# Changing a nanobody against a RelE/ParE family toxin

The target was a type II toxin-antitoxin system RelE/ParE family toxin from Bacteroidota.

Target sequence: MALKIIWNKRALNNFNKILDYLEHSFGEQTAKSFVVRSYNIIEQLSENPNLGSLELKAKNIRGILISKHNRLFYRLTEEEIILLNFFDIRQKPKKKKY

Starting nanobody, numbered sequentially along the chain: QVQLVESGGGLVQPGGSLRLSCAASGFTKPILNMAWFRQAPGKEREGVSWLLFLGNVETYVDSVKDRFTISRHNANNTVYLQMNMLKPEDTAIYYCAAPTRVTDDLSPEVYSYWGQGTQVTVSS

Predicted starting complex, target first:
């Protein structure tokens, strides 16, 4: 049974924030590269949900790199891949990853 | 430069089917979302369905659920709306729309790009 992709609100908002940051700071091509990488990673997760590194076993939260500075955190359930956050590792240390 | 072009509208009898297409061109940035809206005479424009390309996430309003199907060809920037079991209350001008950033909102004001619309008339 194929797992359904679910975007939580935080993931959606932070994906947009990263795009805005990349576009303003580094230009449209950098923002486009982030979109392409994100698309490829999400597609890979659809085929291999356990691809990311286990971050919190009790909730089956995993993390995977999108690029040098950006990670995707997701929770894996029996039927869903829940995208929790797109995280920029250059953010302040106390920002929650997920 | 940026264009969304709808096609596939027409006149059908109740219970009939139509397939709408929305072709996107002239975008310099990736399109990540597209949505279908409709506007019946004397009514406000309302959301019908939307597709988030990242993860192929589909959403429908209750009045069209199980009758309409939104889909996309990955090879081009074309989104489709398959409309089955059409009813007279589905009569409207149908528009495709795209936001500048991803959204899960069906409010027209969050959409930046709009097509010209295509008329769907369901009448006996």

Every structure and outcome here was predicted by computer, not measured in an assay.

Candidate 1. T100R and L106K put two positively charged side chains into the nanobody's CDR3, where neither old residue had made lasting contact with the target. The pair was worth a look, because it improved predicted binding. Neither new residue settled against the target either, so the contacts did not explain the gain, and neither change could be credited alone. This candidate became the current lead, and both changes were carried forward.

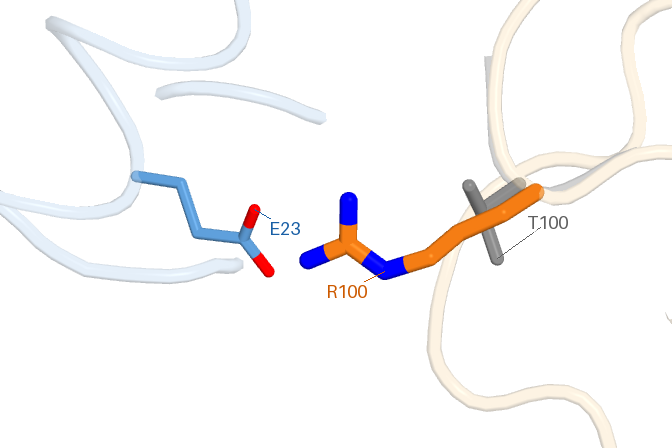
T100R is shown with target E23, with the old side chain in gray, the new one in orange and the target in blue. In every panel, a dashed line is a polar contact in that particular model; the text counts only contacts that most of the models share.

Candidate 2. L54F was combined with R100K. In CDR2, nanobody L54 had rested against target W7, F15 and Y39 and made a backbone hydrogen bond to W7, while nanobody R100 had no regular partner. The changes seemed to diminish predicted affinity sharply. The new phenylalanine touched the same aromatic residues plus target V35, S38 and I42, but the hydrogen bond was gone, and the lysine found no partner. The larger ring may have kept the loop's backbone from seating properly, although it was not tested alone.

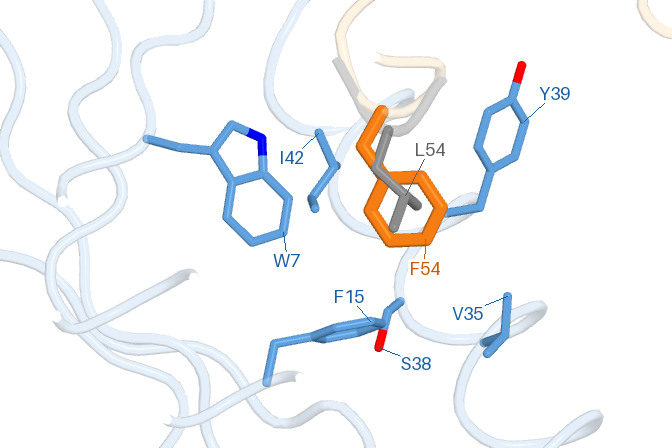
L54F is shown with target W7, F15, V35, S38, Y39 and I42.

Candidate 3. L54N and D104N replaced the same leucine and a CDR3 aspartate, which had formed a salt bridge with target K9 and leaned on target L12. What they did, basically, was reduce modelled binding by a wide margin. Nanobody N54 touched only target Y39 and I42, while N104 kept target L12 but traded the salt bridge for a hydrogen bond to the backbone of target W7. Elsewhere, nanobody F53 met target Y39, and nanobody N56 bonded to the backbone of target L3. These additions apparently could not make up for losing both hydrophobic packing and a charge pair.

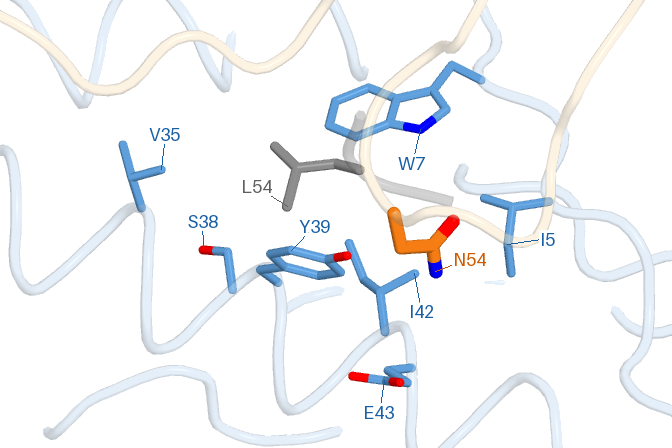
L54N is shown among target residues including W7, Y39 and I42.

Candidate 4. F53Y and L54F changed neighbors in CDR2, where F53 had only grazed target Y39 and L54 had occupied the target's aromatic patch. As for predicted binding, the pair hurt it badly. The nanobody shifted, with its Y53 against target W7 and its F54 against target W7, F15, Y39 and I42, again without the backbone hydrogen bond. Nanobody R100 took over from K29 in a salt bridge with target E23, nanobody P30 reached target Y39, and nanobody L52 lost target W7. Both candidates containing F54 had now fared poorly, suggesting that the ring was an awkward fit.

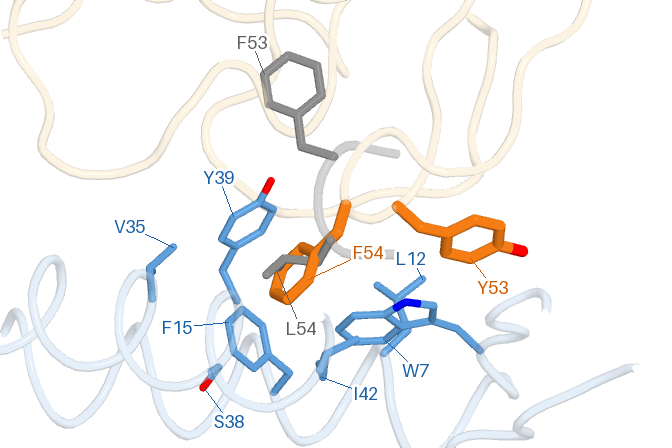
F53Y and L54F are shown with target residues including W7, F15, Y39 and I42.

Candidate 5. P30S replaced a CDR1 proline that had lain against target K32 and V35, and L54G removed the side chain facing target W7, F15 and Y39. The variant showed much poorer computed binding. It could not be placed reliably on the target, so there were no new contacts to read. Losing two nonpolar side chains while loosening two loops was a plausible cause.

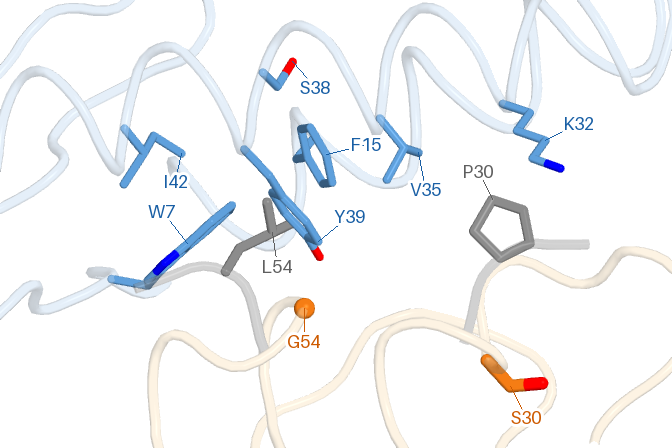
P30S and L54G are shown with target residues including W7, F15, K32, V35 and Y39.

Candidate 6. S112A removed a hydroxyl from a residue late in CDR3 that had no consistent contact with the target. It was worth noting, because it did not appreciably move predicted binding. The alanine also stayed clear of the target, which probably explained why it mattered so little. The change was not kept, and candidate 1 remained the current lead.

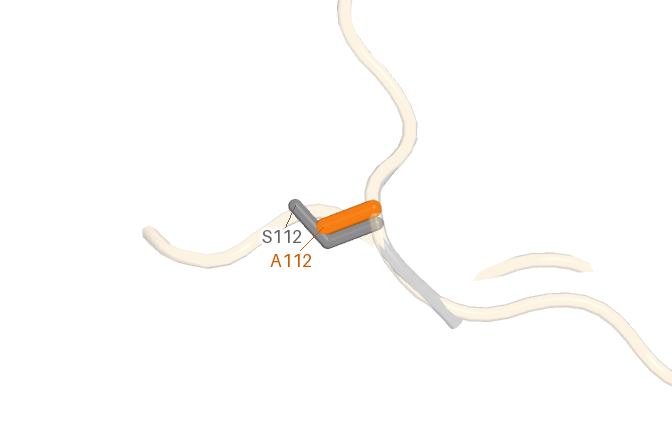
S112A is shown with no target residue close enough to be drawn.

Candidate 7. G55S added a small side chain to a CDR2 glycine that had just brushed target I5 and I42. This single change seemed to weaken predicted affinity greatly. The serine pressed against target I5, but nanobody V57 lost its own contact there, and nanobody L54 lost its backbone hydrogen bond to target W7. In CDR1, I31 gained a backbone hydrogen bond to target Y39, while K29 stopped packing against target E23. The loop probably needed glycine's small size or backbone freedom to lie close to the target strand carrying I5 and W7.

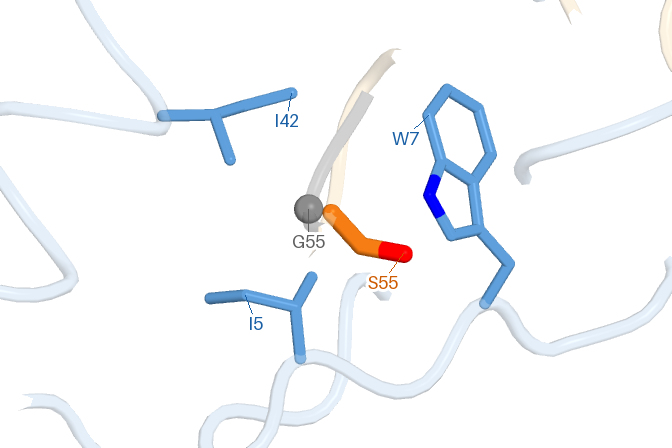
G55S is shown with target I5, W7 and I42.

Candidate 8. V102I added one carbon to a CDR3 valine that had sat against target L12 and F15 and made a backbone hydrogen bond to target N16. In essence, it boosted predicted binding. The isoleucine kept the hydrogen bond and target L12, and now touched target W7 instead of F15. The longer branch likely filled hydrophobic space beside the tryptophan without disturbing the backbone. This became the current lead, carrying V102I along with T100R and L106K.

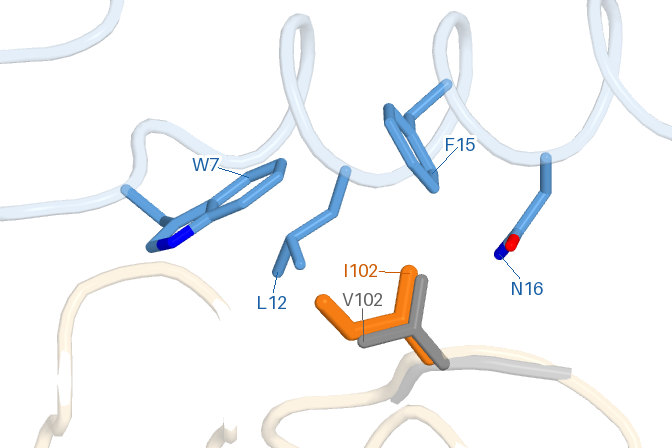
V102I is shown with target W7, L12, F15 and N16.

Candidate 9. R101Y and I102K changed adjacent CDR3 residues. The arginine had stretched along target N16 and L19 and formed salt bridges with target D20 and E23, while the isoleucine had covered target W7 and L12. When it came to modelled binding, the pair did heavy damage. No dependable bound arrangement emerged. Removing the positive charge from an acidic patch and putting one against a hydrophobic patch could each have been costly, and this candidate did not separate them.

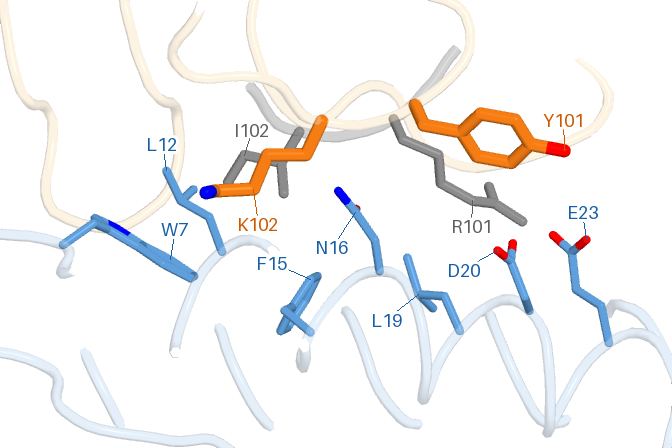
R101Y and I102K are laid onto the earlier design's pose, beside target residues including W7, L12, D20 and E23.

Candidate 10. G55L put a bulky hydrophobic residue in place of the nanobody glycine that skimmed target I5 and I42. The G55L variant showed far poorer predicted binding, and its position on the target was uncertain. Leucine might look like a natural partner for two isoleucines, but taken with the serine result, this suggested that the loop had no room for a side chain there.

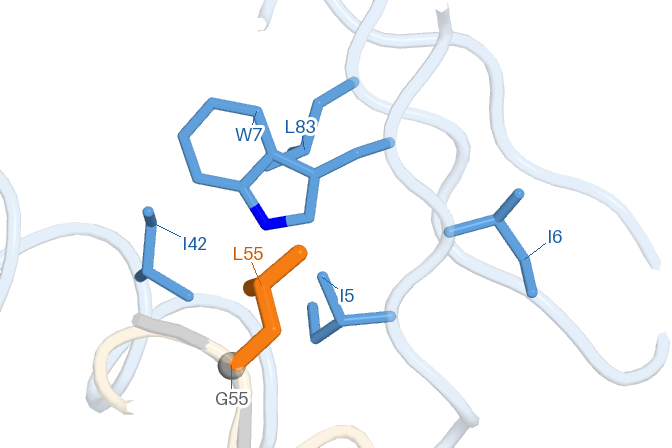
G55L is laid onto the earlier design's pose, beside target I5, I6, W7, I42 and L83.

Candidate 11. L52V shortened a CDR2 leucine that had touched target W7, and G55K placed a lysine at the glycine near target I5 and I42. The combination deserved a look, because it severely impaired computed binding. The prediction gave no trustworthy placement to inspect. The lysine could have been enough, given the earlier changes to that glycine, but the valine's share remained unknown.

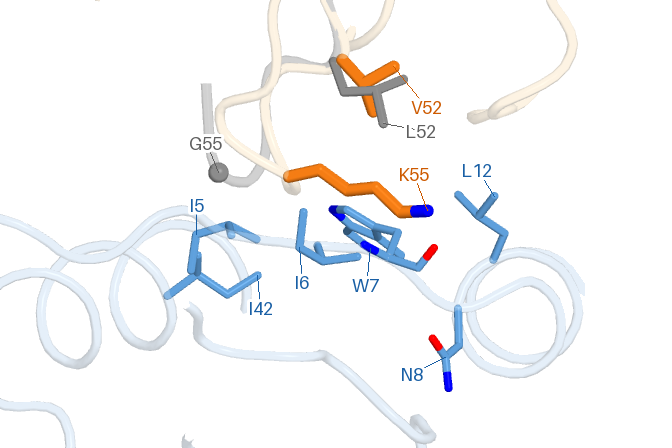
L52V and G55K are laid onto the earlier design's pose, near target residues including I5, W7 and I42.

Candidate 12. P30G and L32W both fell in CDR1, where the proline touched target V35 in the current lead and the leucine touched target F15 and V35. Together they seemed to lower predicted affinity. The glycine made no lasting contact, and the tryptophan kept target V35 but exchanged F15 for L19. Nanobody I102 picked up target F15. A floppier loop, an oversized ring or both may have spoiled the fit against the target's helices.

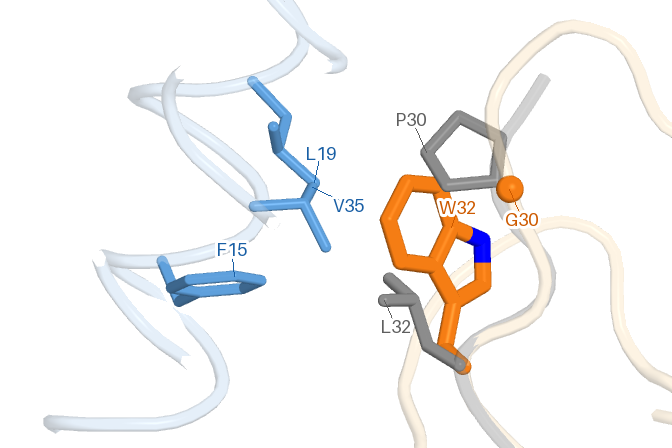
P30G and L32W are shown with target F15, L19 and V35.

Candidate 13. K29R swapped one positive residue for another in CDR1, where the lysine had lain against target E23 and formed a salt bridge with it. What it did, basically, was leave predicted binding about as it was. The arginine kept the salt bridge without the packing, and nanobody P30 gained a contact with target K32. Either side chain appeared able to supply the charge. The current lead kept its lysine.

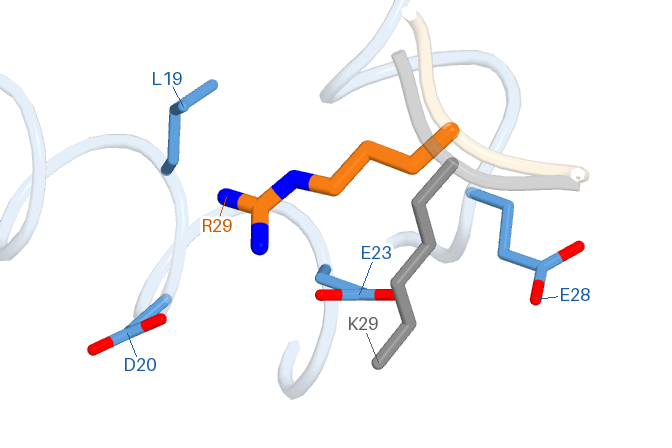
K29R is shown with target L19, D20, E23 and E28.

Candidate 14. G55D introduced a negative charge at the nanobody glycine lying lightly against target I5 and I42. As for expected binding, the change hurt it greatly. The variant had no convincing docked position. With polar, hydrophobic and charged replacements all faring badly, crowding or backbone strain seemed a likelier explanation than any one side chain's chemistry.

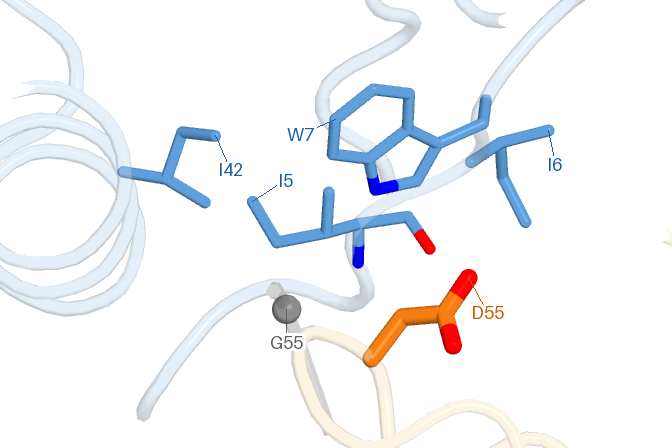
G55D is shown with target I5, I6, W7 and I42.

Candidate 15. T28H and P30L altered CDR1, where the threonine had scarcely reached target E28 and the proline had rested on target V35. The variant showed essentially unchanged binding in the prediction. The histidine had no regular partner, the leucine lay against target A31 and K32, and nanobody K29 lost both its packing and its salt bridge with target E23. The new contacts may have offset that loss, or the bridge may have contributed little. Neither change was carried forward.

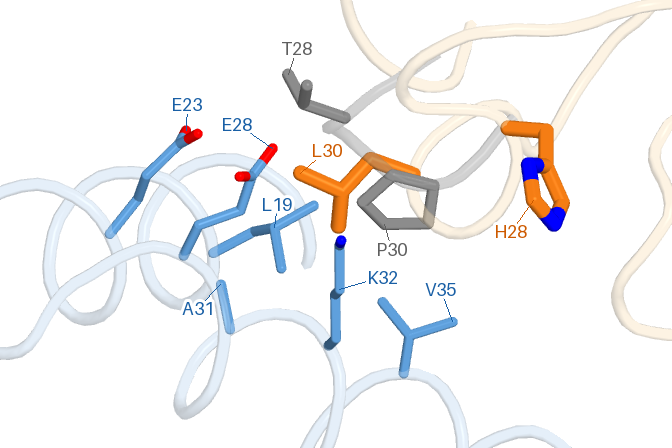
T28H and P30L are shown with target residues including E23, E28, A31, K32 and V35.

Candidate 16. T28I replaced the nanobody threonine at the fringe of target E28, and D104R reversed the charge of the aspartate that paired with target K9 and touched target L12. These changes merited a look, because they impaired modelled binding. The isoleucine settled against target E28. The arginine touched target W7 and L12 and hydrogen-bonded to the W7 backbone, but the salt bridge was lost. As in candidate 3, that looked like a poor trade, although both candidates carried a second change.

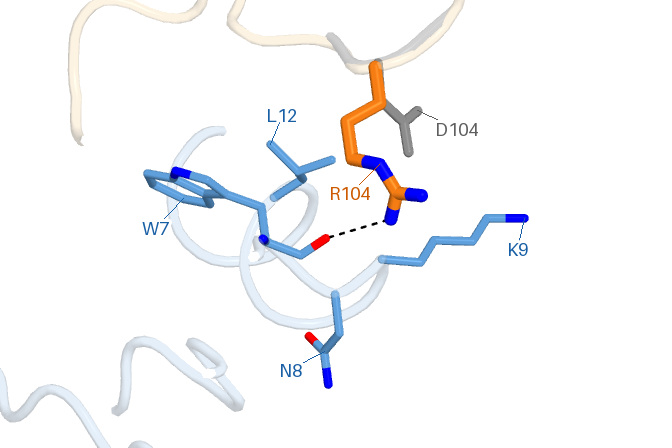
D104R is shown with target W7, N8, K9 and L12.

Candidate 17. P30L was paired with L54M. In the current lead, the proline touched target V35, while L54 met target W7, F15, Y39 and I42 and made its backbone hydrogen bond to W7. The pair appeared to diminish predicted affinity. Nanobody L30 still reached target V35, but M54 kept only target Y39, and nanobody K29 no longer packed against target E23. Since P30L had been tolerated in candidate 15, a poor fit by the unbranched methionine was the likelier cause, though it was not isolated.

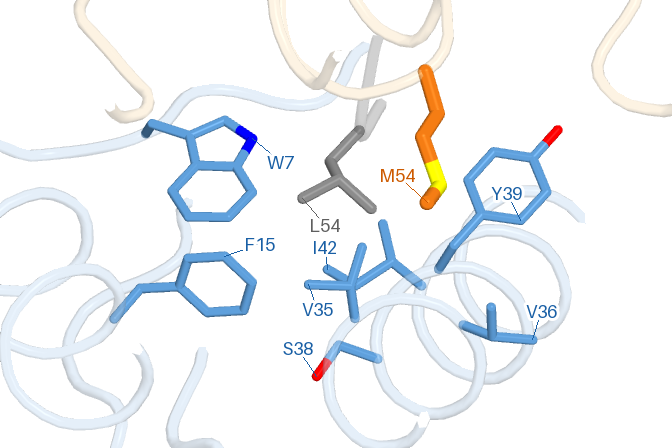
L54M is shown among target residues including W7, F15, Y39 and I42.

Candidate 18. L52M and G55T changed the CDR2 leucine beside target W7 and the glycine that grazed target I5 and I42. Put simply, they reduced computed binding by a large margin. The methionine still touched target W7, and the threonine met target I5 and W7. However, nanobody L54 lost its backbone hydrogen bond to target W7, and nanobody V57 lost target I5. G55S alone had caused those same losses, suggesting that the threonine also pushed the loop off the strand.

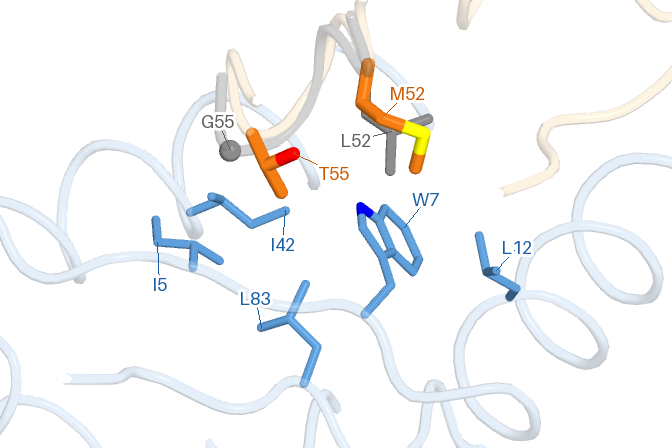
L52M and G55T are shown with target I5, W7, L12, I42 and L83.

The best design overall was candidate 8, which carried T100R, V102I and L106K. It was predicted to bind better than the starting nanobody, and its interface was modelled with confidence.

Final sequence: QVQLVESGGGLVQPGGSLRLSCAASGFTKPILNMAWFRQAPGKEREGVSWLLFLGNVETYVDSVKDRFTISRHNANNTVYLQMNMLKPEDTAIYYCAAPRRITDDKSPEVYSYWGQGTQVTVSS

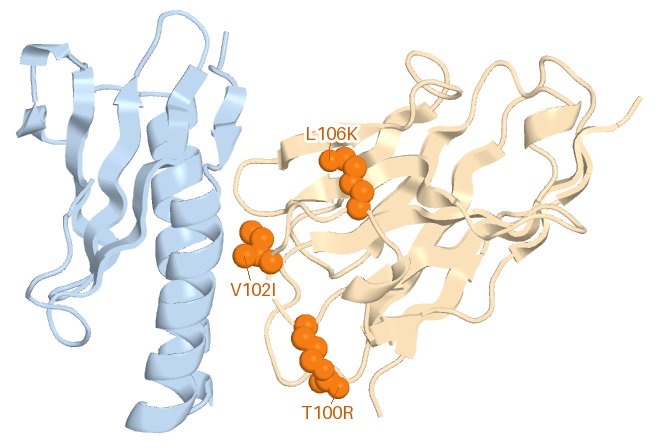
The final complex is shown with the target in pale blue, the nanobody in pale orange, and the side chains changed by T100R, V102I and L106K as orange spheres.

The predictions favored a binder that covered the target's hydrophobic surface around W7, L12 and F15 with branched, medium-sized side chains. At nanobody position 102, isoleucine did better than valine, the only gain traced to a single change. Nanobody leucines 32, 52 and 54 supplied much of the remaining packing, flanked by P30 on target V35 and V57 on target I5. Every candidate that replaced one of those leucines did worse, though always with a second change present.

They also favored a CDR2 lying close to the target strand, with glycine at nanobody position 55 and the backbone hydrogen bond from L54 to target W7 intact. Around this core, the preferred designs matched charges: nanobody R101 faced target D20 and E23, and nanobody D104 faced target K9. Framework residue N74 added a hydrogen bond to target Y39 in the final model. Nanobody position 29 accepted lysine or arginine, positions 28, 30 and 112 tolerated some variation, and R100 with K106 helped for reasons the contacts did not reveal.

On this computed evidence, the things to avoid were any side chain at nanobody position 55, a change of shape or polarity at 54, and changes that gave up the charge pairs at 101 and 104. Extra contacts did not rescue candidates that had lost the backbone hydrogen bond from position 54 or those salt bridges.